Engineer: The target is an Activator of Hsp90 ATPase homolog 1-like protein from Nocardioides: MSAPDAPLQHAVDVACDPGRAFEVFTDLGSWWDPASTPDPEAFAGPEVVPGVDGEVVLLVGGERRPLGRVTTWEPGVRYAQTYRPHWWQPTDAHPTWLDVAFTAEGGVCLVEFRHGGWDATNLHLRERCSDWPDLLGRFARACVG

The starting antibody Fv is: VH: QVQLQESGPGLVKPSETLSLTCTVSGFSDRLLLLHWVRQAPGKGLEWLGVIFAGGVTFYNTPFTSRLTISVDTSKNQFSLKLSSVTAADTAVYYCARFSLVLAHHWGQGTLVTVSS VL: EIVLTQSPDFQSVTPKEKVTITCRASQSVDSFLHWYQQKPDQSPKLLIKHASELVSGIPSRFSGSGSGTDFTLTINSLEAEDAATYYCQQSKNFPYTFGQGTKLEIK

Co-folded model of the target and the binder:
Amino acid sequence: MSAPDAPLQHAVDVACDPGRAFEVFTDLGSWWDPASTPDPEAFAGPEVVPGVDGEVVLLVGGERRPLGRVTTWEPGVRYAQTYRPHWWQPTDAHPTWLDVAFTAEGGVCLVEFRHGGWDATNLHLRERCSDWPDLLGRFARACVG
Amino acid sequence: QVQLQESGPGLVKPSETLSLTCTVSGFSDRLLLLHWVRQAPGKGLEWLGVIFAGGVTFYNTPFTSRLTISVDTSKNQFSLKLSSVTAADTAVYYCARFSLVLAHHWGQGTLVTVSS
Amino acid sequence: EIVLTQSPDFQSVTPKEKVTITCRASQSVDSFLHWYQQKPDQSPKLLIKHASELVSGIPSRFSGSGSGTDFTLTINSLEAEDAATYYCQQSKNFPYTFGQGTKLEIK
């Protein structure tokens, strides 16, 4: 059994090599679901500036809103970022983190996804992050083409 | 612990559709990739196809026109349908999960006989 | 499609002997070659993954070697319970494929 503040964990197999999986994952806008934002009609997708300290932003109504910052950039191996969507309340809730590992399994890549960094300021948001399985399904579909 | 259980009719008439379900229990937070494999009596193992998270499928070449693999994620159920069956499709059918990082799991298998 | 050819198809062996089964792939599968044991009326059981990694709970008398196109499963001191059919399987490319099988019987 997981502790109530433990990282959310998901794993998905994708039909590509780890290098391709990393490229698709970090092209967040290509697979992110607009319905996973409070303003789906104004959504234009997240963007990642490649490399450690790269900005991760959400494009909403022509504006760039902070989503996080890249903390690990290892193509085909591992990606990590801080994660704090601009709509999270209270405004001083601490950022969480995403950590993604890529492992070759032949014709398949195993992608292990974790969402952690839960503390007293943001723990109430953890139960609202139930969309990851659906989002990772979209990611897996994007890996094929 | 993940467990796989095949179910479906054991007898199918020629020219009809063979339909099987694989129910997954002991679910983890991992989105499942599921394979189907069959074995005709006294013969070797034959890989049929796979379904990925998000519904993407790959089928072995001889089966591309007759085979459909699908998933109902709300029920953790995977389905196999093989149309236009003949006696050559008589086999034990397995659902399986192959993972080199995690564990391999096979169902117990279910015999499907194609006969008038 | 990657064809896997096992040798031999059948072998009658004496307990305590060393048994070697080979698997040759029609093109490189790197180390994505796995070995299964199947006893009558049972599901296949994974013995070796990634050419040479012994699966937890499998007796140490089993070992695997090779890479690329030529692979070997070895049973160093055969026991009566090892009578079974053995399959190699590749996971490098879809479609996944199995060798035709090697049946071992005990004399």

Where is the site?

Analyst: It spans the target's Gln9 to Ala15 stretch, the strands and turn from Ala104 to Glu112, and a helical face from Pro133 to Val144. Binder residues carry H: or L: for heavy or light chain, numbered sequentially along each; target residues have no prefix. Every structure and binding effect here is a computed best guess, not a measurement.

Engineer: Would a mutant with H:F52I and H:V101L lose grip?

Analyst: Yes, its predicted grip loosens greatly. In the baseline, H:Phe52 lies against Asp13, Val14, Ala15 and Val108, while H:Val101 touches Thr103 and Leu110 and hydrogen-bonds to Glu105 through its backbone. The mutant cannot be placed reliably, and neither substitution can be blamed alone.

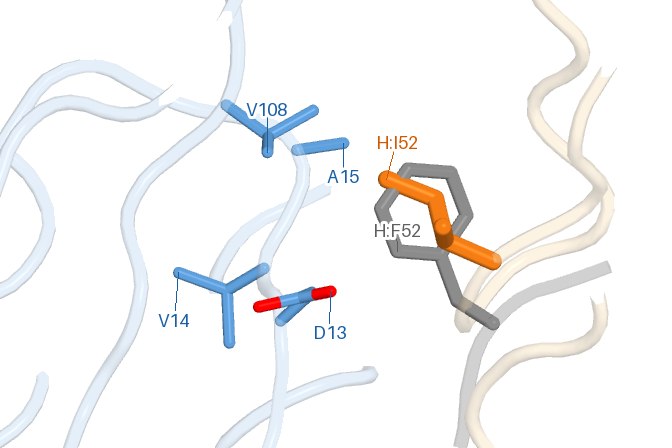
H:F52I beside Asp13, Val14, Ala15 and Val108, with the old side chain gray, the new orange and target residues blue. In every panel, a dashed line is a polar contact in that particular model; some don't hold up in repeat predictions, and the text doesn't count them.

Engineer: What is the net effect of H:F58S?

Analyst: A predicted loss in binding. H:Phe58 rests on Ala15, and serine is probably too small and polar to replace that contact, though the mutant's position is uncertain.

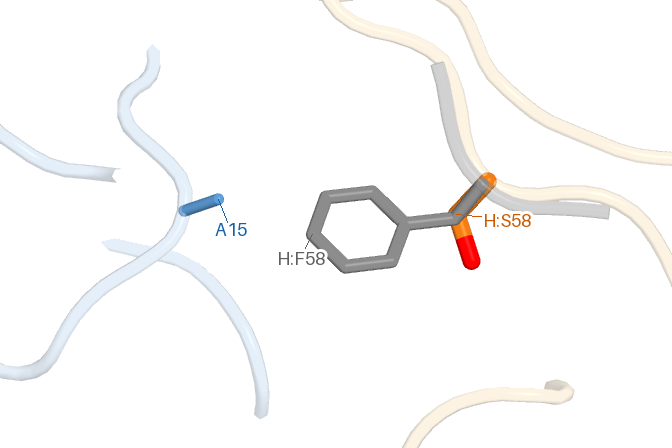
H:F58S beside Ala15.

Engineer: Does H:F52M with H:V56S help or hurt?

Analyst: It hurts predicted binding badly, leaving no dependable pose. The pair removes both the ring over Val14 and Val108 and the valine against Arg141 and Val144. Lost nonpolar packing at either spot could be responsible.

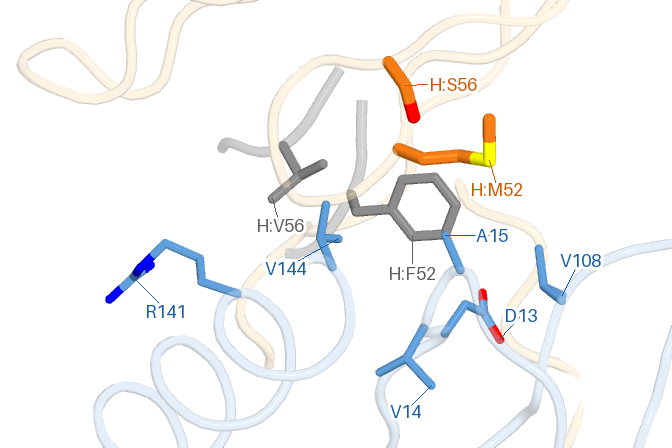
H:F52M and H:V56S with Asp13 to Ala15, Val108, Arg141 and Val144.

Engineer: In which direction does H:A53V push binding?

Analyst: Nowhere; predicted binding stays about level. H:Ala53 grazes Val12, Gly137 and Ala140. Valine sits more firmly on Val12 and Ala140, and L:Phe32 reaches Ala104, but the added contact brings no clear benefit, so alanine stays.

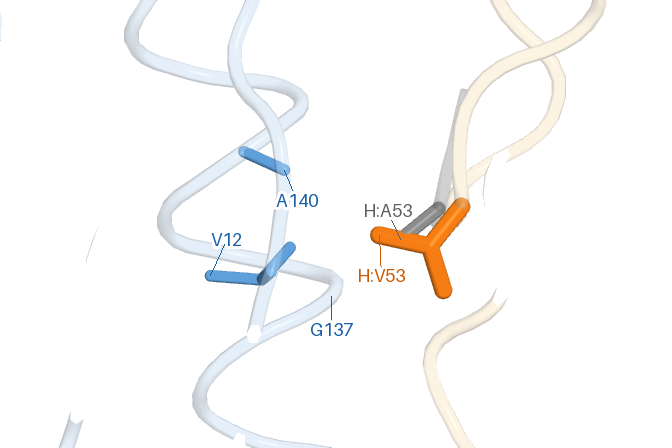
H:A53V among Val12, Gly137 and Ala140.

Engineer: Would H:V56I loosen the grip?

Analyst: No, the modelled grip is much the same, and the baseline keeps valine. Isoleucine also leans on Arg141 and Val144, suggesting that either branched hydrophobic side chain fits.

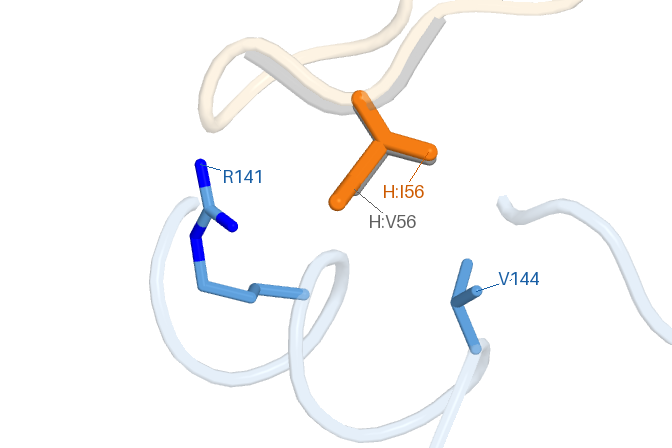
H:V56I beside Arg141 and Val144.

Engineer: What does H:F58Y do on balance?

Analyst: It brings a large predicted loss. Tyrosine adds just a hydroxyl to the ring on Ala15, yet no trustworthy pose emerges. Crowding or burial of that polar group is a possible cause.

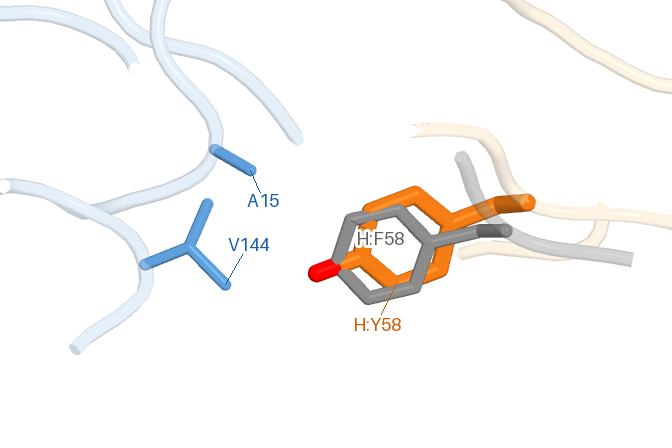
H:F58Y with Ala15 and Val144.

Engineer: Does H:V56E help or hurt?

Analyst: It hurts severely in the prediction. Glutamate could in principle pair with Arg141, but the complex has no convincing arrangement. Val144 and the aliphatic stem of Arg141 probably prefer a nonpolar neighbor.

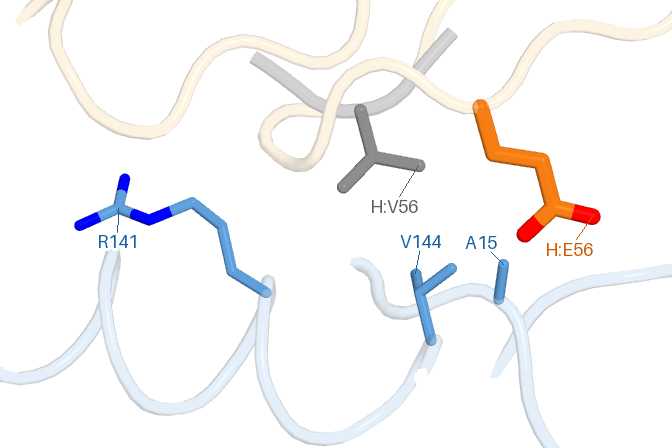
H:V56E with Ala15, Arg141 and Val144.

Engineer: Which way does H:R30H move binding?

Analyst: Upward, as computed, making this the new baseline. H:Arg30 has no consistent partner, whereas histidine settles against Ala11, and L:Phe32 picks up Ala104. The gain may reflect those contacts or simply the removal of a long, charged side chain.

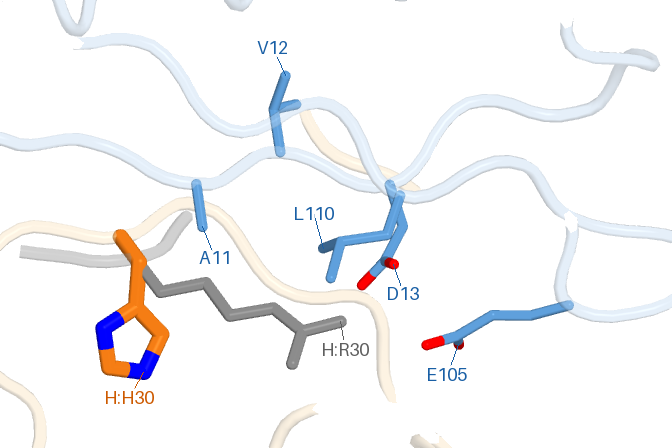
H:R30H with Ala11 to Asp13, Glu105 and Leu110.

Engineer: Would adding L:F32Y and L:K92N cost any grip?

Analyst: No, the predicted grip tightens, and both join the baseline. L:Tyr32 stays on Glu105 and Gly106 but leaves Ala104, and L:Asn92 keeps lysine's backbone hydrogen bond with Gly107. Elsewhere, H:Asp29 meets Gln9. These small changes neither explain the gain nor show which substitution matters.

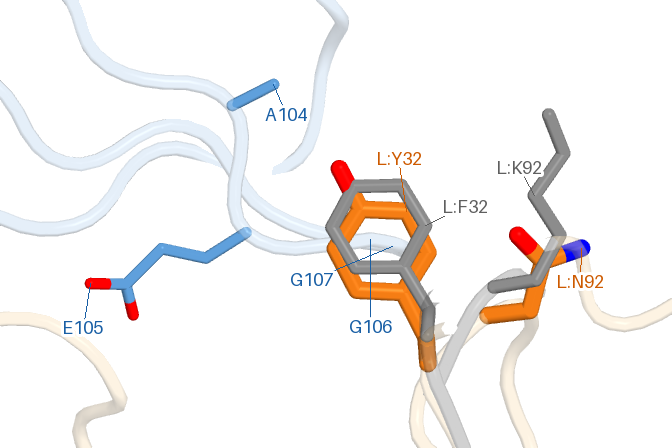
L:F32Y and L:K92N along Ala104 to Gly107.

Engineer: What is the net effect of H:F58K?

Analyst: A loss in computed binding. Lysine gives up Ala15 and finds no lasting partner. L:Phe94 gains Gly107, but H:Asp29 loses Gln9 and its backbone bond with Ala11, and H:His30 loses a hydrogen bond to Asp13. Together with serine and tyrosine, this suggests the position needs a wholly nonpolar side chain.

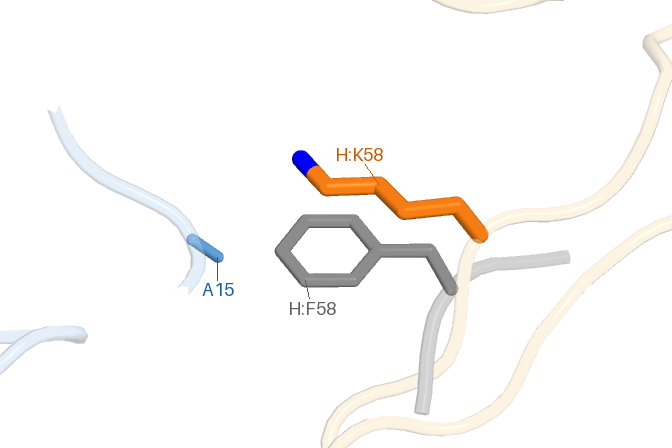
H:F58K beside Ala15.

Engineer: Is H:L33S a help or a hindrance?

Analyst: A great help to predicted binding, and it enters the baseline. Leucine merely presses against Asp13, while serine hydrogen-bonds to it through both backbone and side chain. A small hydroxyl likely suits that carboxylate much better than a hydrocarbon does. H:Leu32 also gains Ala11. The improvement comes despite losing the same H:Asp29 and H:His30 contacts as the previous mutant, so those appear dispensable.

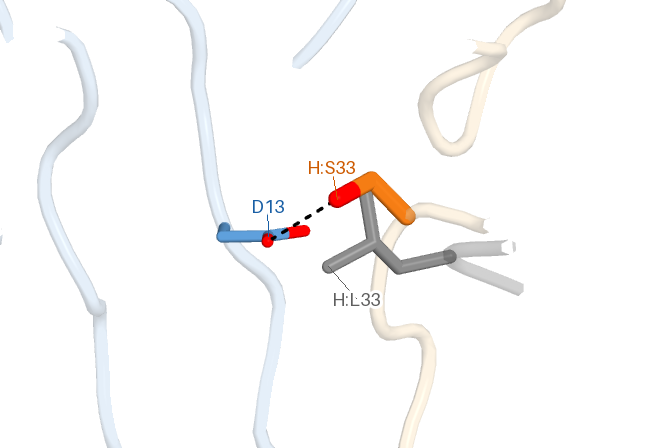
H:L33S beside Asp13.

Engineer: In which direction does H:H30S push binding?

Analyst: It is expected to stay put, so histidine remains. Serine lets go of Ala11, and H:Leu31 loses its backbone bond there, but H:Asp29 now touches Ala11 and hydrogen-bonds to its backbone. That may compensate, or the earlier gain may owe more to removing arginine than to adding histidine.

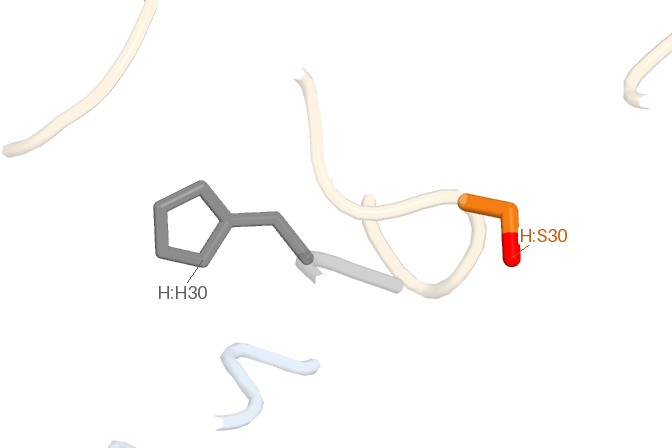
H:H30S, with the old binder laid onto the new pose and no target residue close enough to draw.

Engineer: Would a mutant carrying H:S33N and H:V101N lose grip?

Analyst: Yes, its modelled grip loosens sharply, with no reliable placement. The baseline's H:Ser33 bonds to Asp13, and H:Val101 lies against Glu105 and Leu110. Asparagine may be too bulky for the first spot or too polar for the second; their effects cannot be separated.

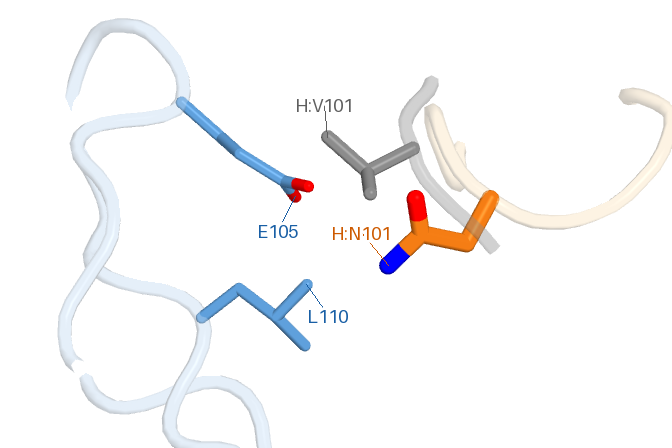
H:V101N beside Glu105 and Leu110.

Engineer: What is the net result of H:G54N with L:Y32H?

Analyst: A predicted loss. The backbone bond from H:Gly54 to Arg141 gives way to an asparagine that bonds to the Ala140 backbone and touches Ala140 and Val144. L:His32 only brushes Glu105, where tyrosine covers Glu105 and Gly106. The binder shifts: H:Leu100 gains Thr103, Ala104 and Val108, but H:Val56 leaves the helix and H:Val101 loses its Glu105 bond. Either substitution could drive this.

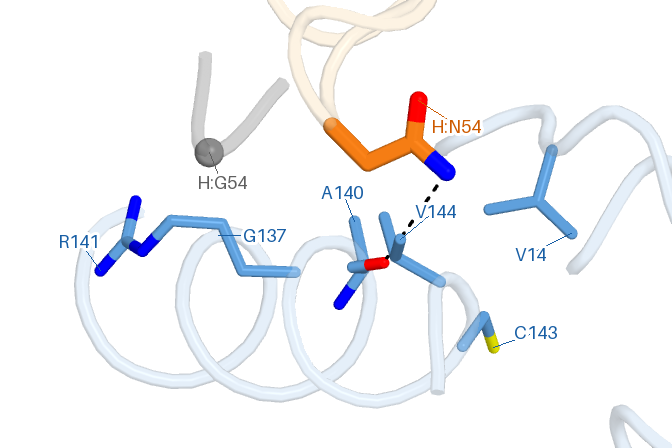
H:G54N with Val14, Gly137, Ala140, Arg141, Cys143 and Val144.

Engineer: Does H:A53P help or hurt?

Analyst: It hurts computed binding. Proline rests on Val12 but drops alanine's light contacts with the helix. H:His30 and H:Leu31 gain hydrogen bonds to the backbones of Ala11 and Asp13 respectively, while H:Leu31 loses Leu136. Since valine is tolerated here, proline's constrained backbone is a likelier problem than its size.

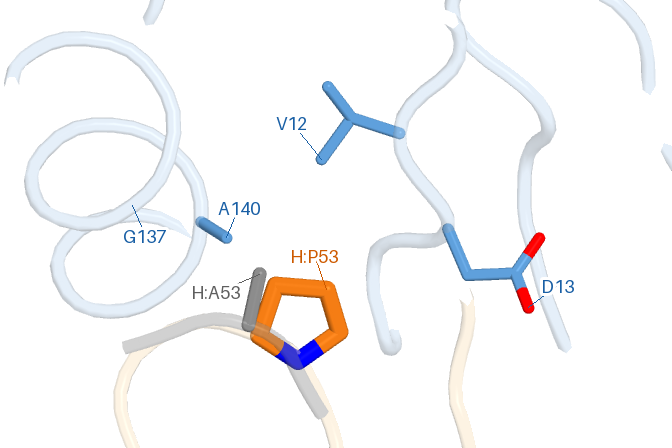
H:A53P among Val12, Asp13, Gly137 and Ala140.

Engineer: Which way does H:S99H push binding?

Analyst: Downward, by prediction. H:Ser99 hydrogen-bonds to Glu105, whereas histidine only skims Leu110. H:Leu100 gains Thr103, Glu105 and Val108, but H:Leu31 loses its backbone bond with Ala11, and H:Gly54 and H:Val56 both lose Arg141. The larger ring probably unsettles the fit beyond its own position.

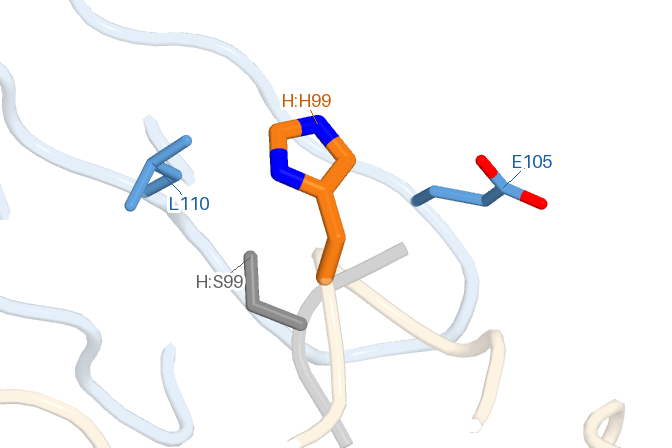
H:S99H beside Glu105 and Leu110.

Engineer: Which design is best overall?

Analyst: The one combining H:R30H, H:L33S, L:F32Y and L:K92N. It is predicted to bind far better than the start, with a confidently modelled interface: VH: QVQLQESGPGLVKPSETLSLTCTVSGFSDHLLSLHWVRQAPGKGLEWLGVIFAGGVTFYNTPFTSRLTISVDTSKNQFSLKLSSVTAADTAVYYCARFSLVLAHHWGQGTLVTVSS VL: EIVLTQSPDFQSVTPKEKVTITCRASQSVDSYLHWYQQKPDQSPKLLIKHASELVSGIPSRFSGSGSGTDFTLTINSLEAEDAATYYCQQSNNFPYTFGQGTKLEIK

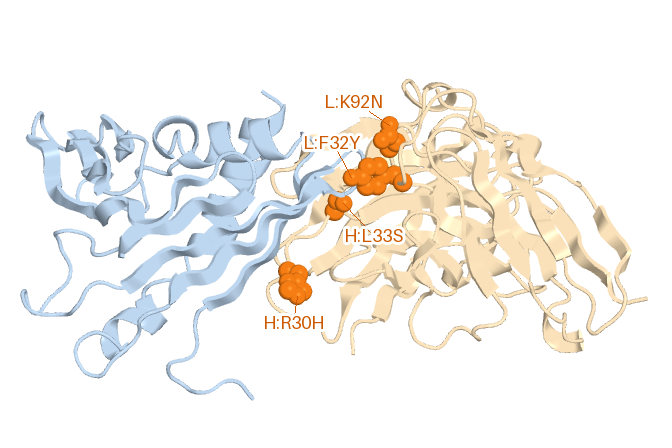
The whole final complex, with the target pale blue, the binder pale orange and side chains that differ from the start as orange spheres.

Engineer: What does this target want from a binder?

Analyst: The predictions favor small hydrogen-bond donors at its acidic residues: H:Ser33 at Asp13 above all, and H:Ser99 at Glu105. Around them they favor nonpolar packing, with H:Phe58 on Ala15 and valine or isoleucine at H:56 against Arg141 and Val144. H:Phe52 and H:Val101 look worth keeping, though that evidence comes from paired substitutions, as does the support for H:Gly54 at the helix and for L:Tyr32 with L:Asn92 at the Glu105 to Gly107 turn. H:Leu31 bridges Val12, Pro133 and Leu136, but is never varied.

There is latitude at H:30, where histidine or serine serves, and at H:53, which accepts alanine or valine. The predictions disfavor polar groups at H:58, even tyrosine's hydroxyl, along with glutamate at H:56, proline at H:53, and bulky side chains at H:33 and H:99.